# Shaping a nanobody against a β-sheet surface of a UPF0235 protein

An exposed β-sheet poses a mixed chemical problem. Aliphatic side chains lie beside charged ones, and backbone groups in the adjoining loops remain open to water. A binder has to cover the nonpolar surface while compensating any polar group it takes out of solvent. Here the site lay on the strands and loops of UPF0235 protein DRR06_00145, from a Gammaproteobacteria bacterium, and the binder was a nanobody.

Target sequence: MRHYSWRQDTLLIYCHIQPNAAHSAIVGLYNERLKIRISAVATEGAANSCLVKYLAAQFGVPKNRVELIKGLTSRQKTIAITMPIKLPEQASIARA

Starting nanobody: EVKLVESGGGLVQPGGSLRLSCAASGSIGPFRAMGWYRQTPGKQRDLVADIFLLGYTDYGDSVKGRFTISRDNTKNTVYLQMNSLKPEDTAVYYCYGEDNYGKKYWGQGTQVTVSS

In silico complex, binder last:
Amino acid sequence: MRHYSWRQDTLLIYCHIQPNAAHSAIVGLYNERLKIRISAVATEGAANSCLVKYLAAQFGVPKNRVELIKGLTSRQKTIAITMPIKLPEQASIARA
Amino acid sequence: EVKLVESGGGLVQPGGSLRLSCAASGSIGPFRAMGWYRQTPGKQRDLVADIFLLGYTDYGDSVKGRFTISRDNTKNTVYLQMNSLKPEDTAVYYCYGEDNYGKKYWGQGTQVTVSS
Repeated sequence: MRHYSWRQDTLLIYCHIQPNAAHSAIVGLYNERLKIRISAVATEGAANSCLVKYLAAQFGVPKNRVELIKGLTSRQKTIAITMPIKLPEQASIARA
Repeated sequence: EVKLVESGGGLVQPGGSLRLSCAASGSIGPFRAMGWYRQTPGKQRDLVADIFLLGYTDYGDSVKGRFTISRDNTKNTVYLQMNSLKPEDTAVYYCYGEDNYGKKYWGQGTQVTVSS
């Protein structure tokens, strides 16, 4: 299974989140998910907020185009990004 | 105490339309997600549609193109416009809400019957 899918102009990303990192980074693939390190403590509110902010910057959109769909309290998350302007090379995502 | 109250169910002929609504009572901010599941006797609840605070929507395969979900965040209310109804859509429809802490809330259900 792929780590992403497209629904028209909305990109869905299936992620594995590693909190408590020194720096936030898209690492690559892990177990058919996009592995993302997040520089926030492992509390769900802090990690989720940091993840949304980081992905918004990486995909070139404001935060209100990035929404956590599944995995609110899980390290395995689904993120929706509406009309991303950039596709980071490390994410290995092709346009639809 | 937070309660979800559904309305709009009933009996309708095939090809007809219904609009369901579900309002959250109590002093609670908007749910991060609201939606509808349906259940026929002896079966598990199936996703009909859900909608997230920022507008992301998802639909069950059998209702895509016929049903439209929407929400009014100021009223903490979710709506389901059901068009081109089929006998297969007959079920109890449950309103669903999820708060920012992951707690899930369910309505009592409203019957939708599509029959000639």

All structures and verdicts here came from computed predictions of the interface, with no affinity measured. Residues are numbered sequentially along each chain, without an antibody numbering scheme. Each round made a mutation in the current lead, initially the starting nanobody.

## 1. R32Y

The first round put tyrosine in place of R32 in the binder's CDR1, which hydrogen-bonded to the backbone of target L68 and rested against target L72. The variant was predicted to bind worse and was dropped. It could not be placed reliably on the target. A rigid phenol may have been unable to reach the backbone as the flexible arginine did.

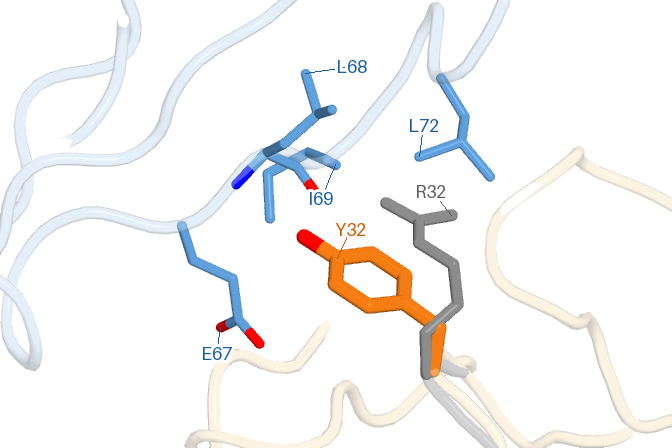
R32Y overlaid on the earlier pose, with the old side chain in gray, the new one in orange, and target E67, L68, I69 and L72 in blue. Each close-up shows one of several predicted models, with close polar atoms joined by dashes; the text goes by what most predictions agree on, which may be fewer bonds.

## 2. Y56A

Y56 in CDR2 lay across target R7, T10, L12, I69 and A80 and hydrogen-bonded to R7. With alanine there, the nanobody was predicted to bind worse, so tyrosine stayed. No dependable pose emerged, but a methyl group could hardly have replaced either the ring's broad coverage of the sheet or its polar tip.

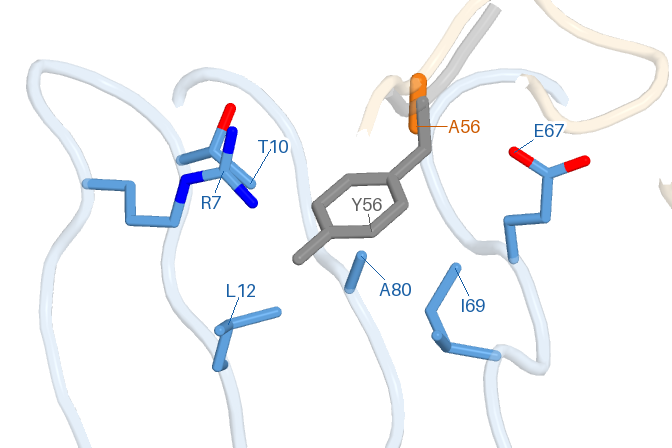
Y56A laid onto the earlier pose, with target R7, T10, L12, E67, I69 and A80.

## 3. E98R

This mutation reversed the charge of CDR3 residue E98, which only grazed target L72. Predicted binding worsened, and glutamate was retained. The variant's placement was uncertain, and so faint an original contact did not explain the loss. Added positive charge may have been unwelcome in the neighborhood of target K70.

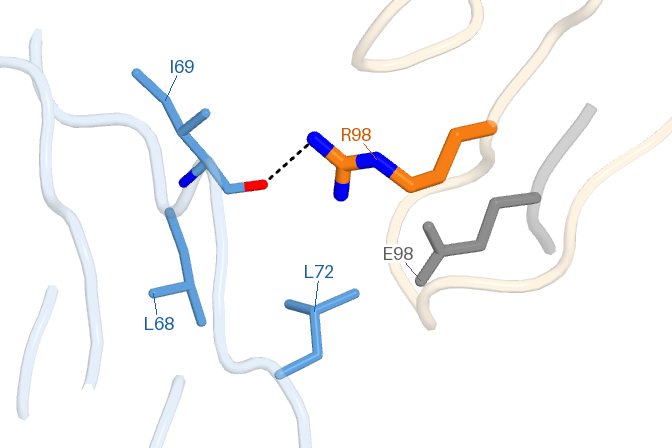
E98R beside target L68, I69 and L72.

## 4. N100L

N100, also in CDR3, made marginal contact with target L72 and was changed to leucine, a nonpolar residue of similar size. The result was predicted to bind worse than the current lead and was set aside. With no trustworthy pose, there was no evidence that the new leucine found a hydrophobic partner.

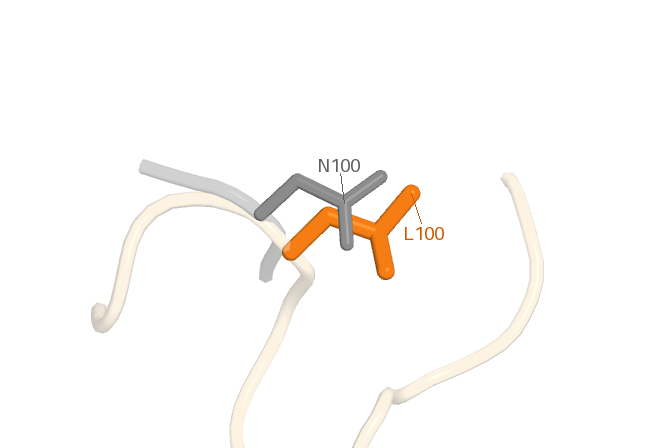
N100L, with no target residue near enough to be drawn.

## 5. G55E

Glutamate replaced G55, a CDR2 residue that brushed target E67. This variant was predicted to bind worse, leaving the current lead in place. Its contacts could not be assigned. Repulsion from target E67 was one plausible cause, and another was that the loop needed glycine's backbone freedom.

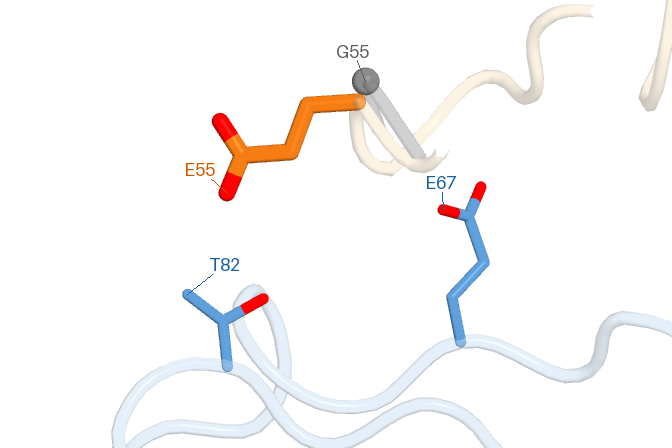
G55E superimposed on the earlier pose, near target E67 and T82.

## 6. L54I

Binder L54 in CDR2 sat against target N64 and E67, and its backbone hydrogen-bonded to E67. Exchanging it for its isomer isoleucine gave worse predicted binding, and the mutation was discarded. The model settled on no clear arrangement. Because size and hydrophobicity were essentially preserved, a branch closer to the backbone may have crowded the loop.

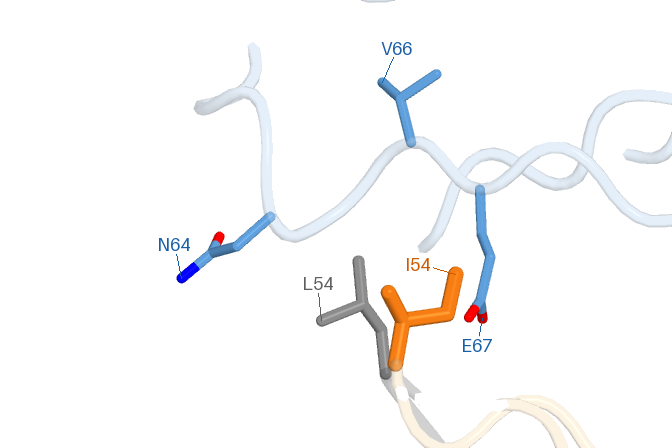
L54I laid onto the earlier pose, with target N64, V66 and E67.

## 7. G55P

This round returned to binder G55, at the fringe of target E67, and introduced proline. The nanobody was predicted to bind worse, so glycine remained. No reliable pose was found. Since both a charged and an uncharged replacement had lost ground, a need for flexibility or minimal bulk was a simpler inference than repulsion alone.

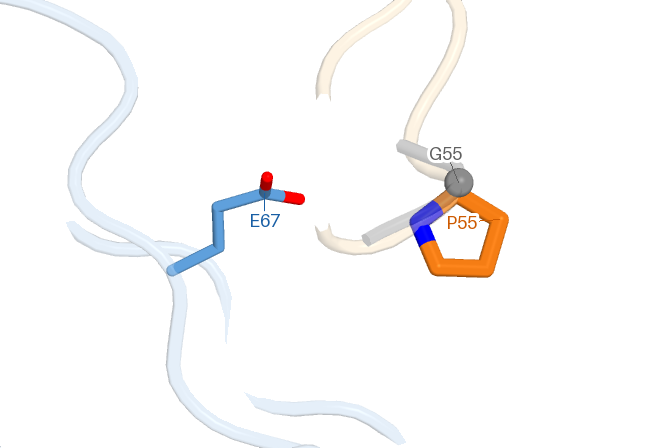
G55P overlaid on the earlier pose beside target E67.

## 8. L54R

Arginine brought a long, positive side chain to binder position 54, where leucine contacted target N64 and E67. The variant was predicted to bind about as well as the current lead, which was kept. R54 touched the same residues and preserved the backbone hydrogen bond to target E67, but formed no salt bridge. The position apparently did not depend on leucine's hydrophobicity, and a nearby opposite charge did not guarantee a gain.

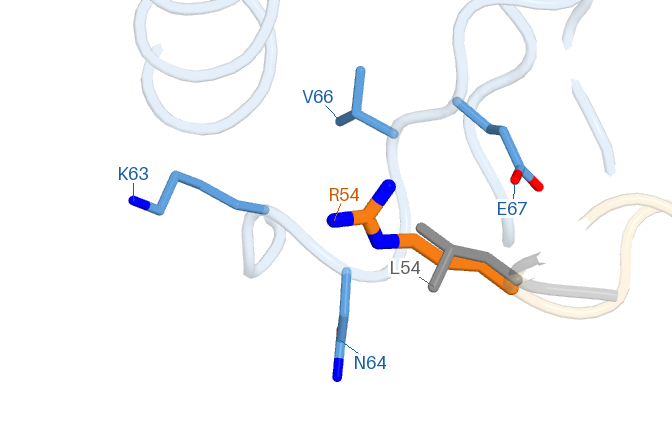
L54R with target K63, N64, V66 and E67.

## 9. F52V

The ring of F52 in CDR2 lay against target E67 and I69. Shrinking it to valine produced a design predicted to bind worse, and the mutation was not adopted. The resulting pose was uncertain. Valine kept the nonpolar character but probably lacked the reach and flat surface needed to cover this strand.

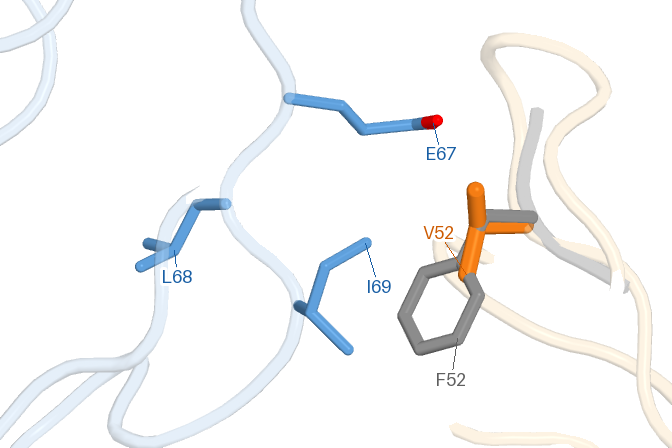
F52V placed on the earlier pose, with target E67, L68 and I69.

## 10. L53W

Binder L53, which hydrogen-bonded to target E67 through its backbone, was enlarged to tryptophan. The prediction was for worse binding, and leucine stayed. No well-defined complex showed why. Tryptophan offered the same backbone groups, so any harm was presumably indirect, perhaps from the bulky indole displacing CDR2.

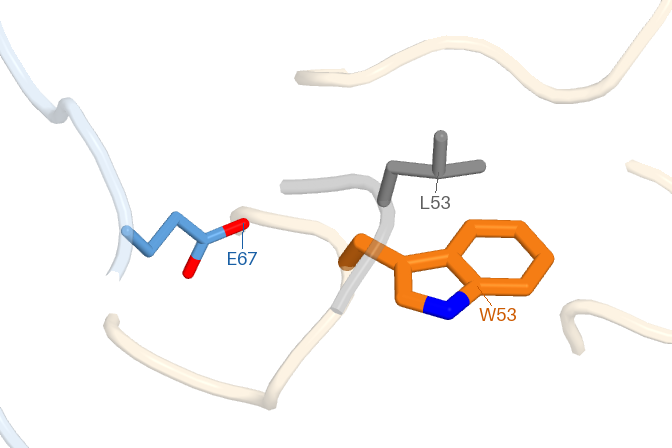
L53W next to target E67.

## 11. N100W

Tryptophan was next tried at binder N100, which scarcely reached target L72. Relative to the current lead, this variant was predicted to bind worse and went no further. It had no convincing pose. Together with N100L, it suggested that extra hydrophobic surface here did not readily turn into useful packing.

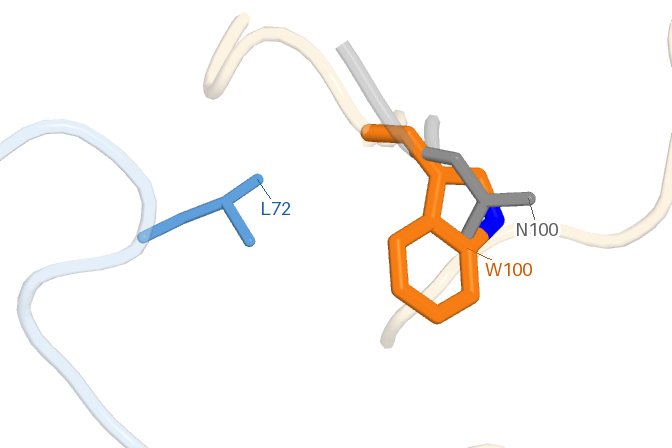
N100W next to target L72.

## 12. L54P

Proline replaced binder L54, which touched target N64 and E67 and made a backbone hydrogen bond to the latter. The variant was predicted to bind better and became the current lead.

P54 itself only skimmed target E67, but the pose shifted. Binder R32 moved its packing from target L72 to I69, while binder A33 settled against target K70 and framework residue Y37 hydrogen-bonded to that lysine. Target E67 also lost its packing with binder F52 and its hydrogen bond to the backbone of binder L53. Proline restricts backbone rotation and lacks an amide hydrogen, so it may have favored a loop shape that traded E67 for better contacts around target I69 and K70. Neither isoleucine nor arginine would have imposed the same constraint.

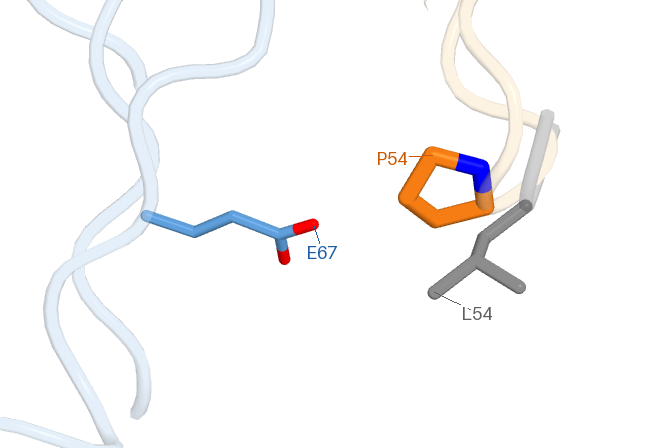
L54P near target E67, with the old binder laid onto the new pose.

## 13. G102V

In the new lead, the backbone of CDR3 residue G102 hydrogen-bonded to target T73. Valine at this position was predicted to bind far worse and was rejected. The variant could not be positioned with any certainty. A branched side chain probably obstructed the close approach of the two loops or disfavored the conformation that the hydrogen bond required.

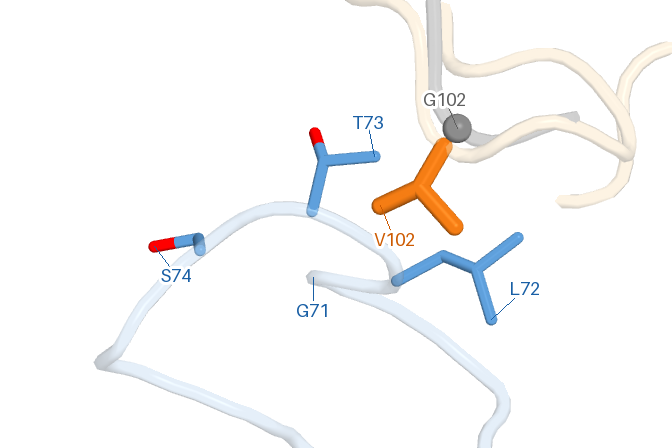
G102V overlaid on the earlier pose, with target G71, L72, T73 and S74.

## 14. F52Y

Binder F52, now resting on target I69 and K70, gained a hydroxyl through mutation to tyrosine. Predicted binding was better, and F52Y joined L54P in the current lead. Y52 kept the packing on target I69 and K70 and extended it to T78. No new hydrogen bond appeared, so the benefit likely came from covering more of the sheet, consistent with the earlier loss on shortening this residue to valine.

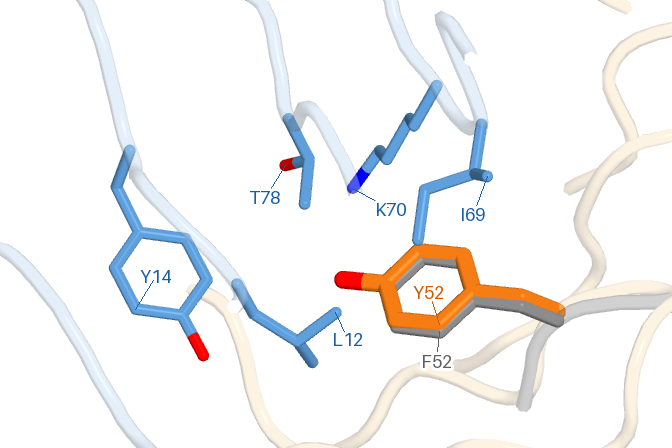
F52Y among target L12, Y14, I69, K70 and T78.

## 15. R32F

Phenylalanine was substituted for binder R32, which now leaned on target I69 while still hydrogen-bonding to the backbone of target L68. The design was predicted to bind far worse, and arginine was kept. No credible pose resulted. A phenyl ring might suit a neighboring isoleucine, but it had no donor for the backbone, which probably mattered more.

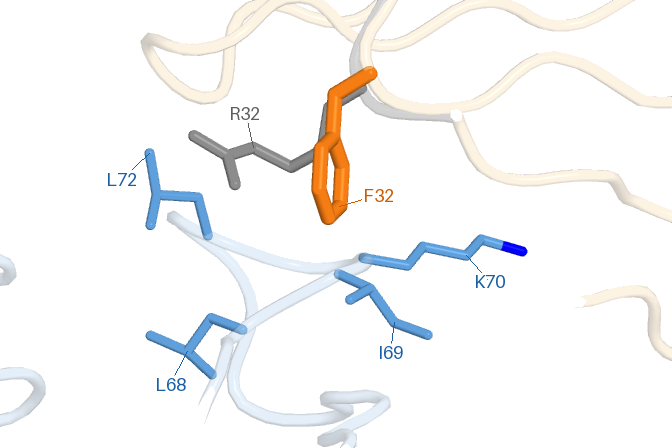
R32F laid onto the earlier pose, with target L68, I69, K70 and L72.

## 16. N100D

Binder N100, still in only glancing contact with target L72, became aspartate, nearly the same shape but negatively charged. Far worse binding was predicted, and the current lead stood. The variant's pose was unresolved, and direct contacts did not explain the size of the loss. With leucine and tryptophan also disfavored, the asparagine amide may have helped organize CDR3 itself.

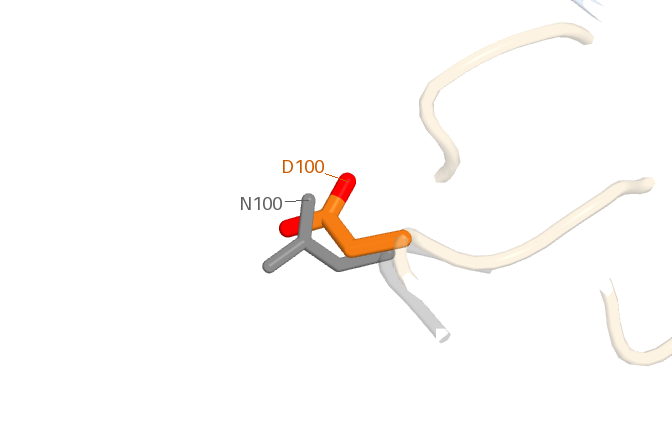
N100D overlaid on the earlier pose, with no target residue close enough to appear.

## 17. Y96E

Y96, at the base of CDR3, lay against target K70 and was mutated to glutamate. This nanobody was predicted to bind better and took over as the current lead, retaining F52Y/L54P. E96 formed a salt bridge with target K70. A carboxylate probably compensated the lysine's charge better than the aromatic ring had, which would matter increasingly as other binder residues screened it from water.

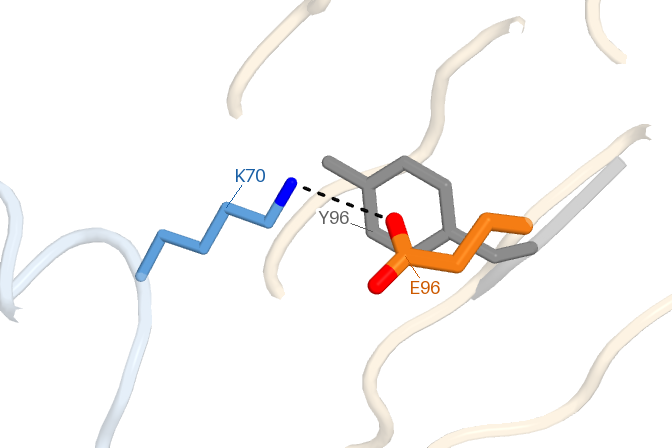
Y96E beside target K70.

## 18. R32L

Leucine offered an aliphatic alternative to binder R32, which contacted target I69 and hydrogen-bonded to the backbone of target L68. The variant was predicted to bind far worse and was not carried forward. Its binding arrangement remained undefined. Like tyrosine and phenylalanine, leucine lacked a long, flexible arm ending in a charged hydrogen-bond donor, the likely requirement here.

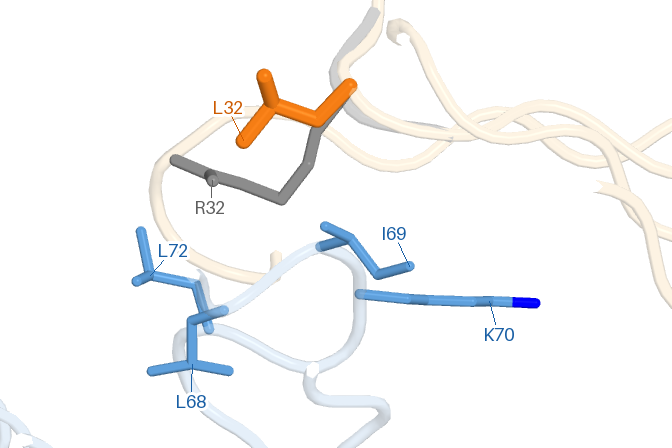
R32L superimposed on the earlier pose, with target L68, I69, K70 and L72.

## The resulting design

The best design overall carried F52Y/L54P/Y96E. It was predicted to bind far better than the starting nanobody, and its interface was modelled with confidence.

Final sequence: EVKLVESGGGLVQPGGSLRLSCAASGSIGPFRAMGWYRQTPGKQRDLVADIYLPGYTDYGDSVKGRFTISRDNTKNTVYLQMNSLKPEDTAVYYCEGEDNYGKKYWGQGTQVTVSS

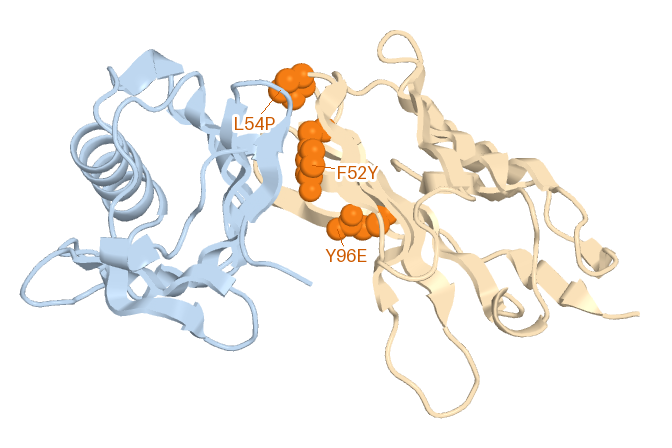
The whole final complex, with the target in pale blue, the binder in pale orange and the side chains of F52Y/L54P/Y96E as orange spheres.

## What this target wants from a binder

The predictions favored surrounding target K70 with both packing and polar partners. In the final model, binder D50 and E96 formed salt bridges to it, Y37 supplied a hydrogen bond, and A33, Y52 and E98 lay against it. Binder K104 placed a like charge nearby, a possible liability that went untested.

Around target I69, the preferred binder residues were arginine at 32, which also reached the target's L68 backbone, an aromatic ring at 52, best as tyrosine, and proline at 54. On the neighboring strands, binder Y56 covered target R7, T10 and L12. Target R7 also engaged the backbone of binder T57 and the carboxylate of binder D58, which in turn hydrogen-bonded to target Y14. Framework L47 touched target M1. Of these latter binder positions, only 56 was probed, and it favored the large ring over alanine.

The target's G71–T73 loop was held largely by hydrogen bonds involving backbone, with glutamate favored at binder position 98 and glycine at 102. The predictions argued against replacing binder R32 with aromatic or aliphatic residues, shrinking the rings at 52 and 56, reversing the charge at 98, placing isoleucine at 54, or adding bulk at 53 and 102. They also favored keeping binder G55 and N100: both hardly met the target, yet every replacement tried was predicted to bind worse.